Q: What chemical problem does this site pose?

A: The target is elongation factor 1-beta from a Thermoproteota archaeon. The site combines a helical stretch rich in charged side chains, mostly glutamates, with an exposed strand edge. An antibody Fv has to accommodate those charges while also meeting backbone groups and nonpolar side chains. All structures and outcomes here are model predictions rather than experimental results.

Q: These are the starting sequences, numbered sequentially along each chain rather than by an antibody scheme.

Target: MGRVLLEVVLYPESADVLDSVRSSLQSKLAEVAEIVDVSERPIAFGLSAIAVRLIVDESLGTEPVERVLGEISGLSSFNIERVTRVL

Starting Fv: VH: EVQLVESGGGLVQPGGSLRLSCAASGFTSNKDYSHWVRQSPGKGLEWVARIYISSGYSRYADSVKGRFTISADTSKNTAYLQMNSLRAEDTAIYYCSRGEGGGSFLIEYWGQGTLVTVSS VL: DIQMTQSPILLSASVGDRVTITCRASQDVSGYLAWYQQRTNGSPRLLIYSATSLASGVPSRFSGSRSGTDFTLTISSLQPEDEADYYCQQDSNVPYTFGAGTKVEIK

Predicted complex (target, then binder):
């Protein structure tokens, strides 16, 4: 009880920073969430977003994750696409 | 120099609707949050809602959830608060606010406020 | 919800006095605590963020400290322009709750 799955998409500023964004994402998010998976999502020719699924404590909400995402260099924006309670 | 200017307040009957606007200028990024905070004599300062401006991801206080909708139009540098099913306890000065830079929910900049009065 | 309990409600002091306002969070807020000043007919103005960091343009006589869930705003030498209401606020978790405020008066 008290856990949620977050489905988050990160939009790198350019293709050049994709690998550095992915590395920063994994190291920083591991401090505040359980990372279920990380994948790339094509959005345009030559440009990919990073899709990530995370498990967090429901009582802490999305704020710890959002703080981490705001600190990532090379990130244009992010979106929390879905928040689902885990049984 | 950053500025936030609220508008759209007024007198409305219970059950009515209002749309507040928050015009922003001087901010260099859409990677931050806009907030609405209200202030009343009975309840003091009360956080109402926030939005991540670039994506539209939003959070609400329980007291307004389902009745209020926060939104942002980045092309106009404006955030909005659509207030439906208004109640007397929604009477307050409504401030829009914004933080500078990501990684924070800090309410750093405040507008001058717009008065909403809900009265029969 | 995280309750923010401020004390005192009213504080009367003379110019030059050291003034201390306290705020207690009902649970851990990880140092995500801000202090605001609101003068009569004005909007809130950020003074302190992250419990101890002075906001840009705020005089150095203002300072913040933390001990666990207890937070303190200090004005080292009260000035006439410091007459205002002061609020603490946690920005750790939704809803971002405020204290009830402390009115500081110059006697």

What happens with heavy-chain Y52L and S55N together?

A: In CDR-H2, Y52 rests against the target's F78, while S55 hydrogen-bonds to the F78 backbone and touches N79. Predicted affinity falls sharply, and the variant has no reliable placement. Leucine may offer too little flat surface, or asparagine may be too long for that backbone bond, but the pair cannot be separated. The starting design remains the template, the best design so far and the base for each new variant.

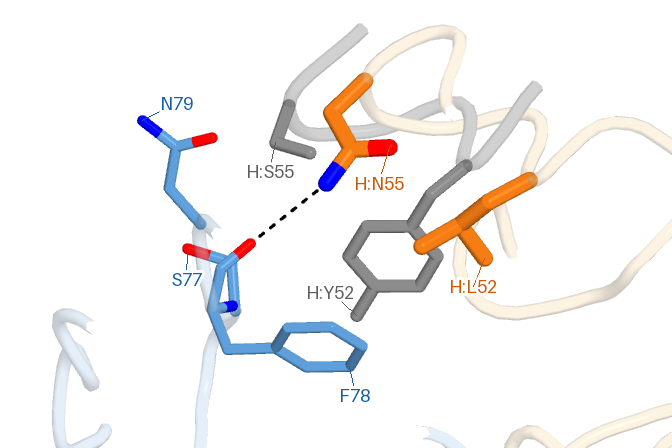
Heavy-chain Y52L and S55N near target S77, F78 and N79, with old side chains gray, new ones orange and target residues blue. The close-ups each come from a single predicted structure, whose polar contacts are dashed; only those that persist from model to model count as bonds in the text.

Q: What about heavy-chain K31S?

A: This CDR-H1 lysine forms a salt bridge with target E13, hydrogen-bonds to the L75 backbone and lies against S76. The mutation is expected to reduce affinity greatly. The binding geometry becomes uncertain, probably because serine has neither the reach nor the charge for those partners.

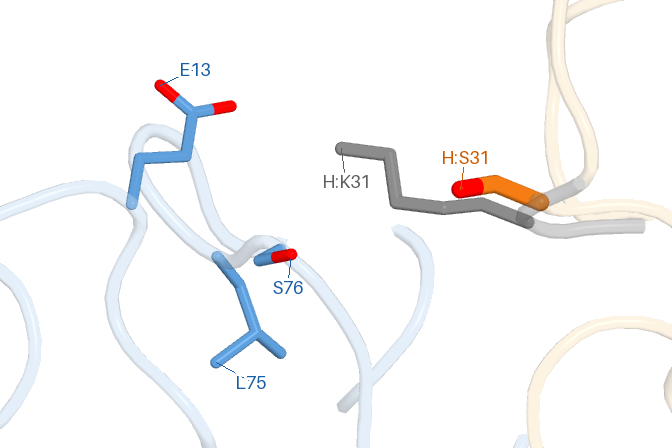
Heavy-chain K31S laid onto the template's pose, with target E13, L75 and S76.

Q: And heavy-chain Y52I with S54D?

A: Y52 contacts target F78, and S54, in the same loop, only grazes S77 and F78. This variant comes out far behind in the prediction, with no dependable pose. Isoleucine removes the ring and aspartate brings negative charge toward an acidic site; either could be responsible.

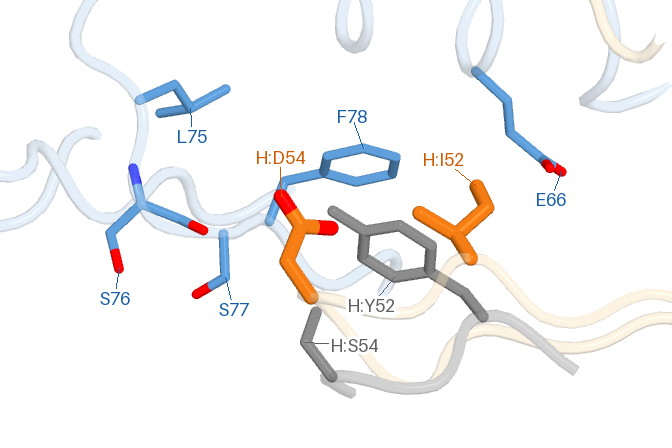
Heavy-chain Y52I and S54D, with target E66, L75, S76, S77 and F78.

Q: How does heavy-chain F105K fare alongside light-chain S92E?

A: F105 in CDR-H3 lies across target E63, E66 and R67, and the backbone of S92 in CDR-L3 hydrogen-bonds to R67. The pair is predicted to be very harmful, leaving no convincing complex. Although the new charges look complementary to the helix, they may not repay the loss of a ring covering the carbon-rich stems of those side chains. Neither mutation can be blamed individually.

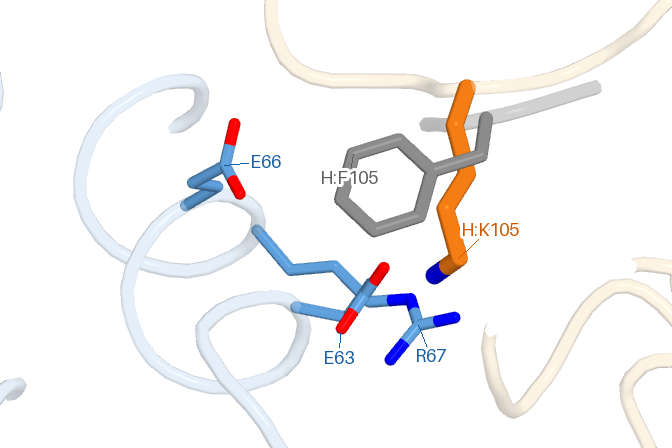
Heavy-chain F105K laid onto the template's pose, with target E63, E66 and R67.

Q: What does light-chain D91N do?

A: D91, in CDR-L3, hydrogen-bonds to target R67 through its backbone. Predicted affinity falls steeply, and the Fv finds no settled position. Asparagine has the same backbone, so that contact does not explain the loss. The carboxylate may support the loop's shape or attract R67 from a distance.

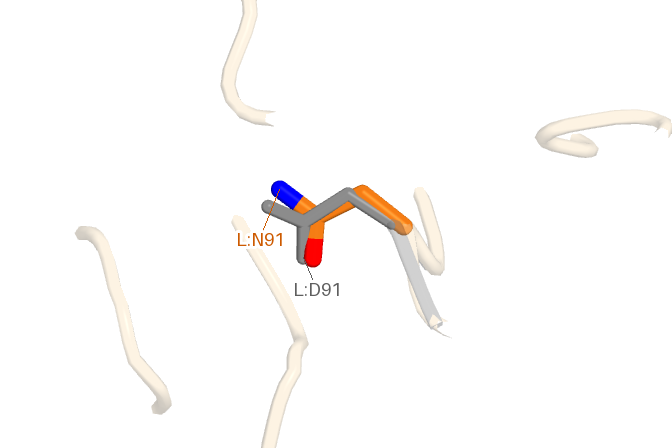
Light-chain D91N laid onto the template's pose, with no target residue close enough to draw.

Q: What about light-chain G31S?

A: G31 sits in CDR-L1 and makes no persistent contact with the target. The variant comes out ahead in the prediction and becomes the template. Serine makes no lasting contact either, so the interface offers no direct explanation. Replacing a flexible glycine may steady the neighboring light-chain Y32, which leans on target R67.

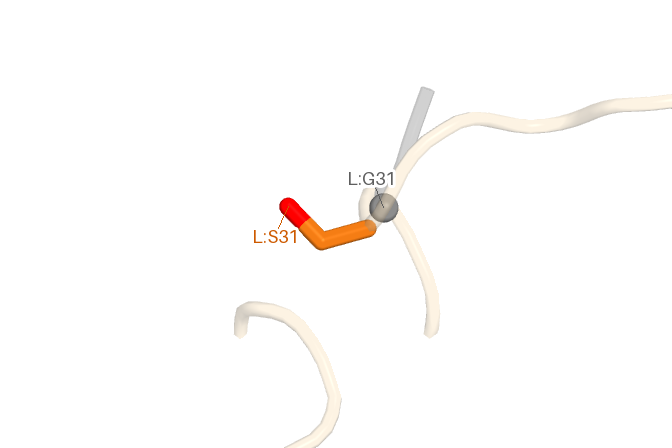
Light-chain G31S, with no target residue close enough to draw.

Q: And heavy-chain Y52F?

A: The tyrosine's contact is with target F78. Predicted affinity falls a long way, and no trustworthy pose emerges. Only the hydroxyl is removed, so an aromatic ring alone seems insufficient. The contacts do not show why, but a role for the hydroxyl would also fit the variants carrying leucine and isoleucine here. The template keeps Y52.

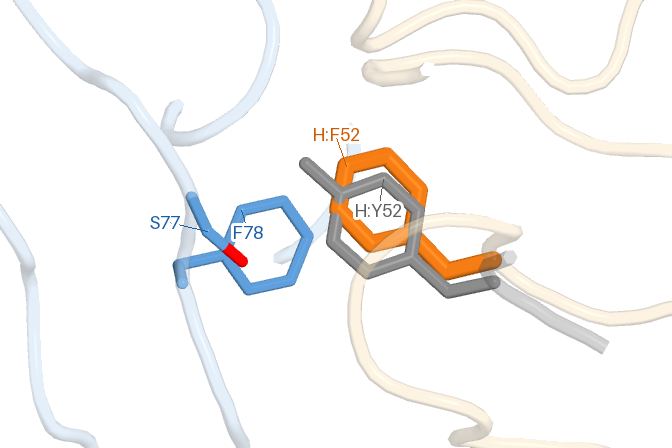
Heavy-chain Y52F beside target S77 and F78.

Q: What happens with light-chain S92L?

A: S92 holds target R67 through a backbone hydrogen bond. The mutation is expected to enhance affinity and joins the template. L92 keeps the same bond, which needs no serine hydroxyl. No new contact accounts for the gain, though leucine may shield the bond from water or favor a suitable loop shape.

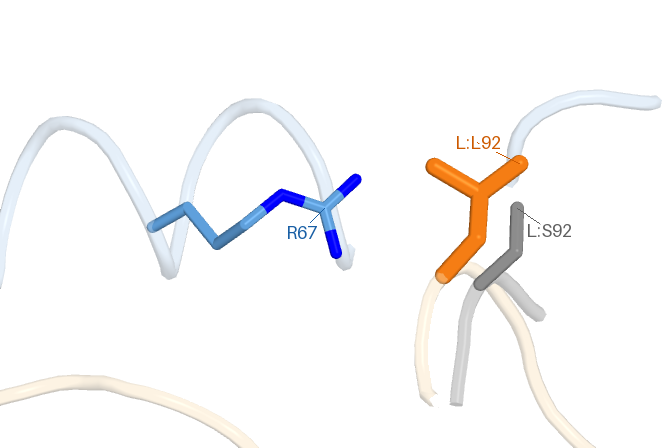
Light-chain S92L beside target R67.

Q: How about heavy-chain Y57L?

A: In the current template, this CDR-H2 tyrosine hydrogen-bonds to target T62 and presses against E66 and I80, spanning helix and strand. The variant lands far behind in the prediction and lacks a credible pose. Leucine cannot make that hydrogen bond and covers less surface, which may matter in these surroundings.

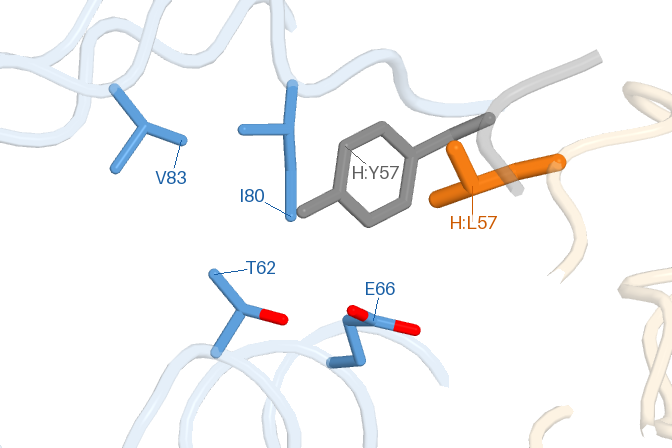
Heavy-chain Y57L, with target T62, E66, I80 and V83.

Q: And heavy-chain K31L?

A: Here K31 hydrogen-bonds to the backbone of target L75 and touches S76. Leucine is predicted to be strongly harmful, and the complex is left poorly defined. It supplies nonpolar bulk but, like serine, lacks the long arm ending in an amino group, which suggests that the tip is what counts.

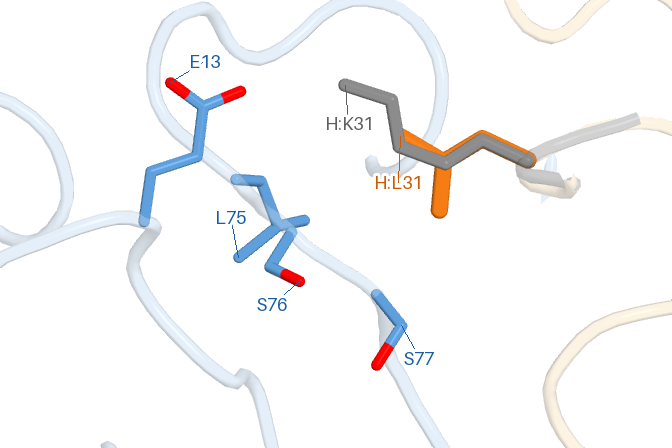
Heavy-chain K31L laid onto the template's pose, with target E13, L75, S76 and S77.

Q: What does heavy-chain S54A do?

A: S54 just brushes target S77. Predicted affinity rises, and the mutation is carried into the template. Alanine makes similarly faint contact, so the cause is unclear. A small side chain without a hydroxyl may be easier to draw out of water beside the strand.

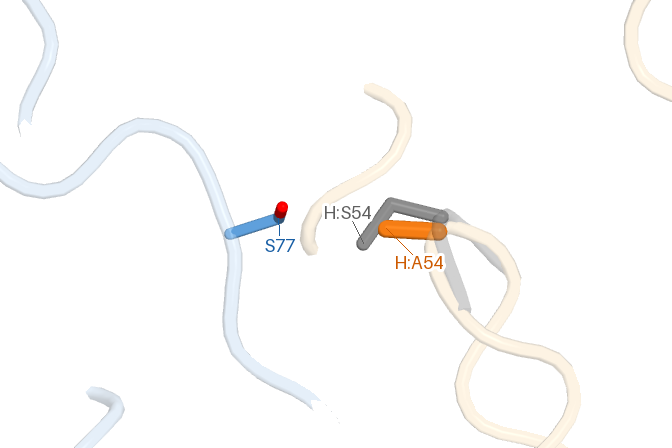
Heavy-chain S54A beside target S77.

Q: What about heavy-chain Y57L on this template?

A: Y57 both hydrogen-bonds to and rests on target T62, and also contacts E66 and I80. The mutation is again expected to reduce affinity substantially, with no firm placement. Heavy-chain A54 evidently does not make up for whatever the tyrosine supplies in this setting.

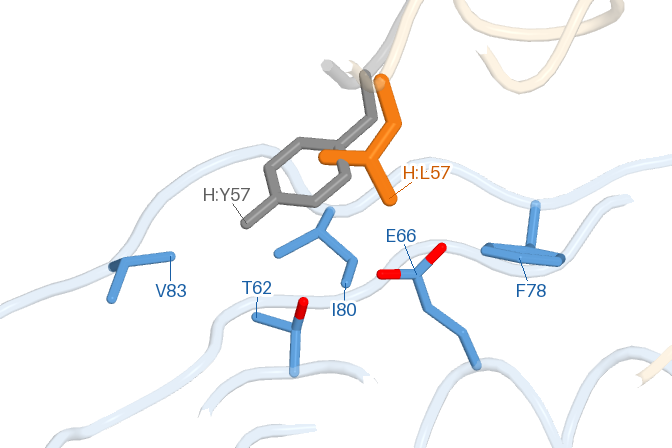
Heavy-chain Y57L, with target T62, E66, F78, I80 and V83.

Q: And heavy-chain K31L on the same template?

A: K31 now shows both its salt bridge to target E13 and its bond to the L75 backbone. Once more, predicted affinity falls heavily and the pose is unresolved. Leucine can make neither interaction, which supports the need for a long, positively charged donor.

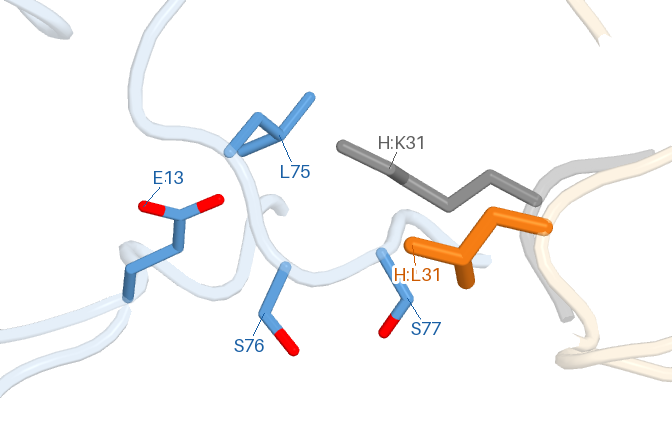
Heavy-chain K31L laid onto the template's pose, with target E13, L75, S76 and S77.

Q: How do light-chain Y32A and Y96K fare together?

A: Y32 in CDR-L1 lies against target R67, and Y96 in CDR-L3 hydrogen-bonds to E63. The pair comes out far behind in the prediction, without a well-defined complex. Alanine may leave R67 uncovered, and lysine may crowd positive charge near heavy-chain R50, already paired with E63. Their separate effects are unknown.

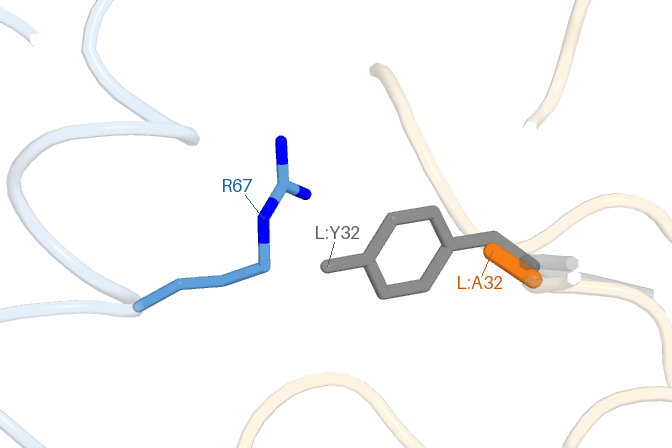
Light-chain Y32A laid onto the template's pose, beside target R67.

Q: What about heavy-chain Y57L with light-chain Y96F?

A: Y57 hydrogen-bonds to target T62 and contacts T62, E66 and I80, while Y96 hydrogen-bonds to E63. The combination is predicted to be helpful and becomes the template. L57 keeps the contacts with E66 and I80, F96 rests against E63, and heavy-chain Y52 and A54 now sit snugly against S77.

Since Y57L alone does badly on the same template, Y96F makes the difference when leucine is present. Perhaps giving up both hydrogen bonds lets the Fv settle closer to the strand. Y96F is not tried alone, so whether L57 adds anything is unknown.

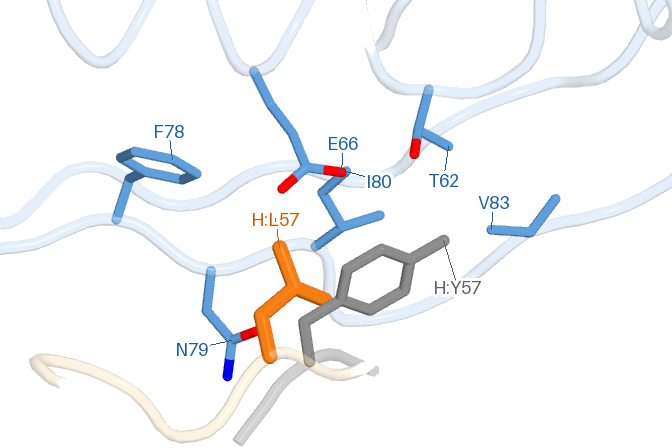
Heavy-chain Y57L, with target T62, E66, F78, N79, I80 and V83.

Q: Which design is best overall?

A: That last variant, which carries heavy-chain S54A and Y57L and light-chain G31S, S92L and Y96F. It comes out far ahead of the start in the prediction, and its interface is modelled with confidence.

Final Fv: VH: EVQLVESGGGLVQPGGSLRLSCAASGFTSNKDYSHWVRQSPGKGLEWVARIYIASGLSRYADSVKGRFTISADTSKNTAYLQMNSLRAEDTAIYYCSRGEGGGSFLIEYWGQGTLVTVSS VL: DIQMTQSPILLSASVGDRVTITCRASQDVSSYLAWYQQRTNGSPRLLIYSATSLASGVPSRFSGSRSGTDFTLTISSLQPEDEADYYCQQDLNVPFTFGAGTKVEIK

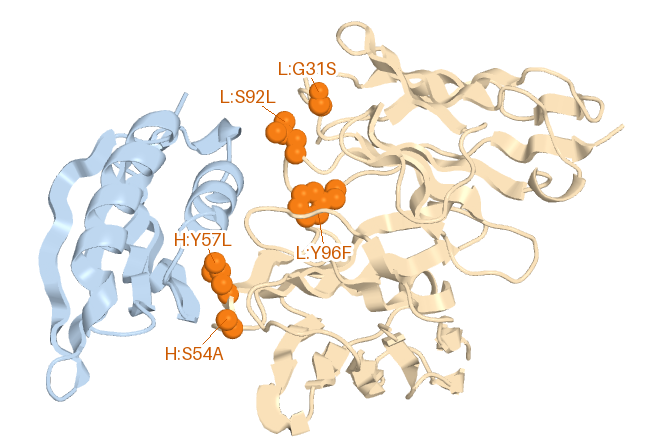
The whole final complex, with the target pale blue, the binder pale orange and side chains that differ from the start as orange spheres.

Q: What does this target want from a binder?

A: Along the strand and nearby loops, the predictions favor lysine at heavy-chain 31 for target E13 and the L75 backbone, tyrosine at heavy-chain 52 against S77 and F78, and a small alanine at heavy-chain 54. Heavy-chain S55 bonds to the F78 backbone, though it is never changed alone.

On the helix, the favored design combines polar partners with nonpolar cover. Heavy-chain R50 pairs with target E63 and E66, while heavy-chain Y33 bonds to E66 and R59 to T62; these three are untested. The rings of heavy-chain F105 and light-chain Y32 and F96 cover the charged side chains, and light-chain N93 and V94 also meet E63. The light chain does best with aspartate at 91, leucine at 92, whose backbone holds R67, and serine at 31.

The predictions argue against replacing heavy-chain K31 with serine or leucine, removing the hydroxyl of heavy-chain Y52, or neutralizing light-chain D91. Variants that trade interface rings for lysine also do poorly, though always alongside another mutation. Leucine at heavy-chain 57 is favored only in the company of light-chain F96.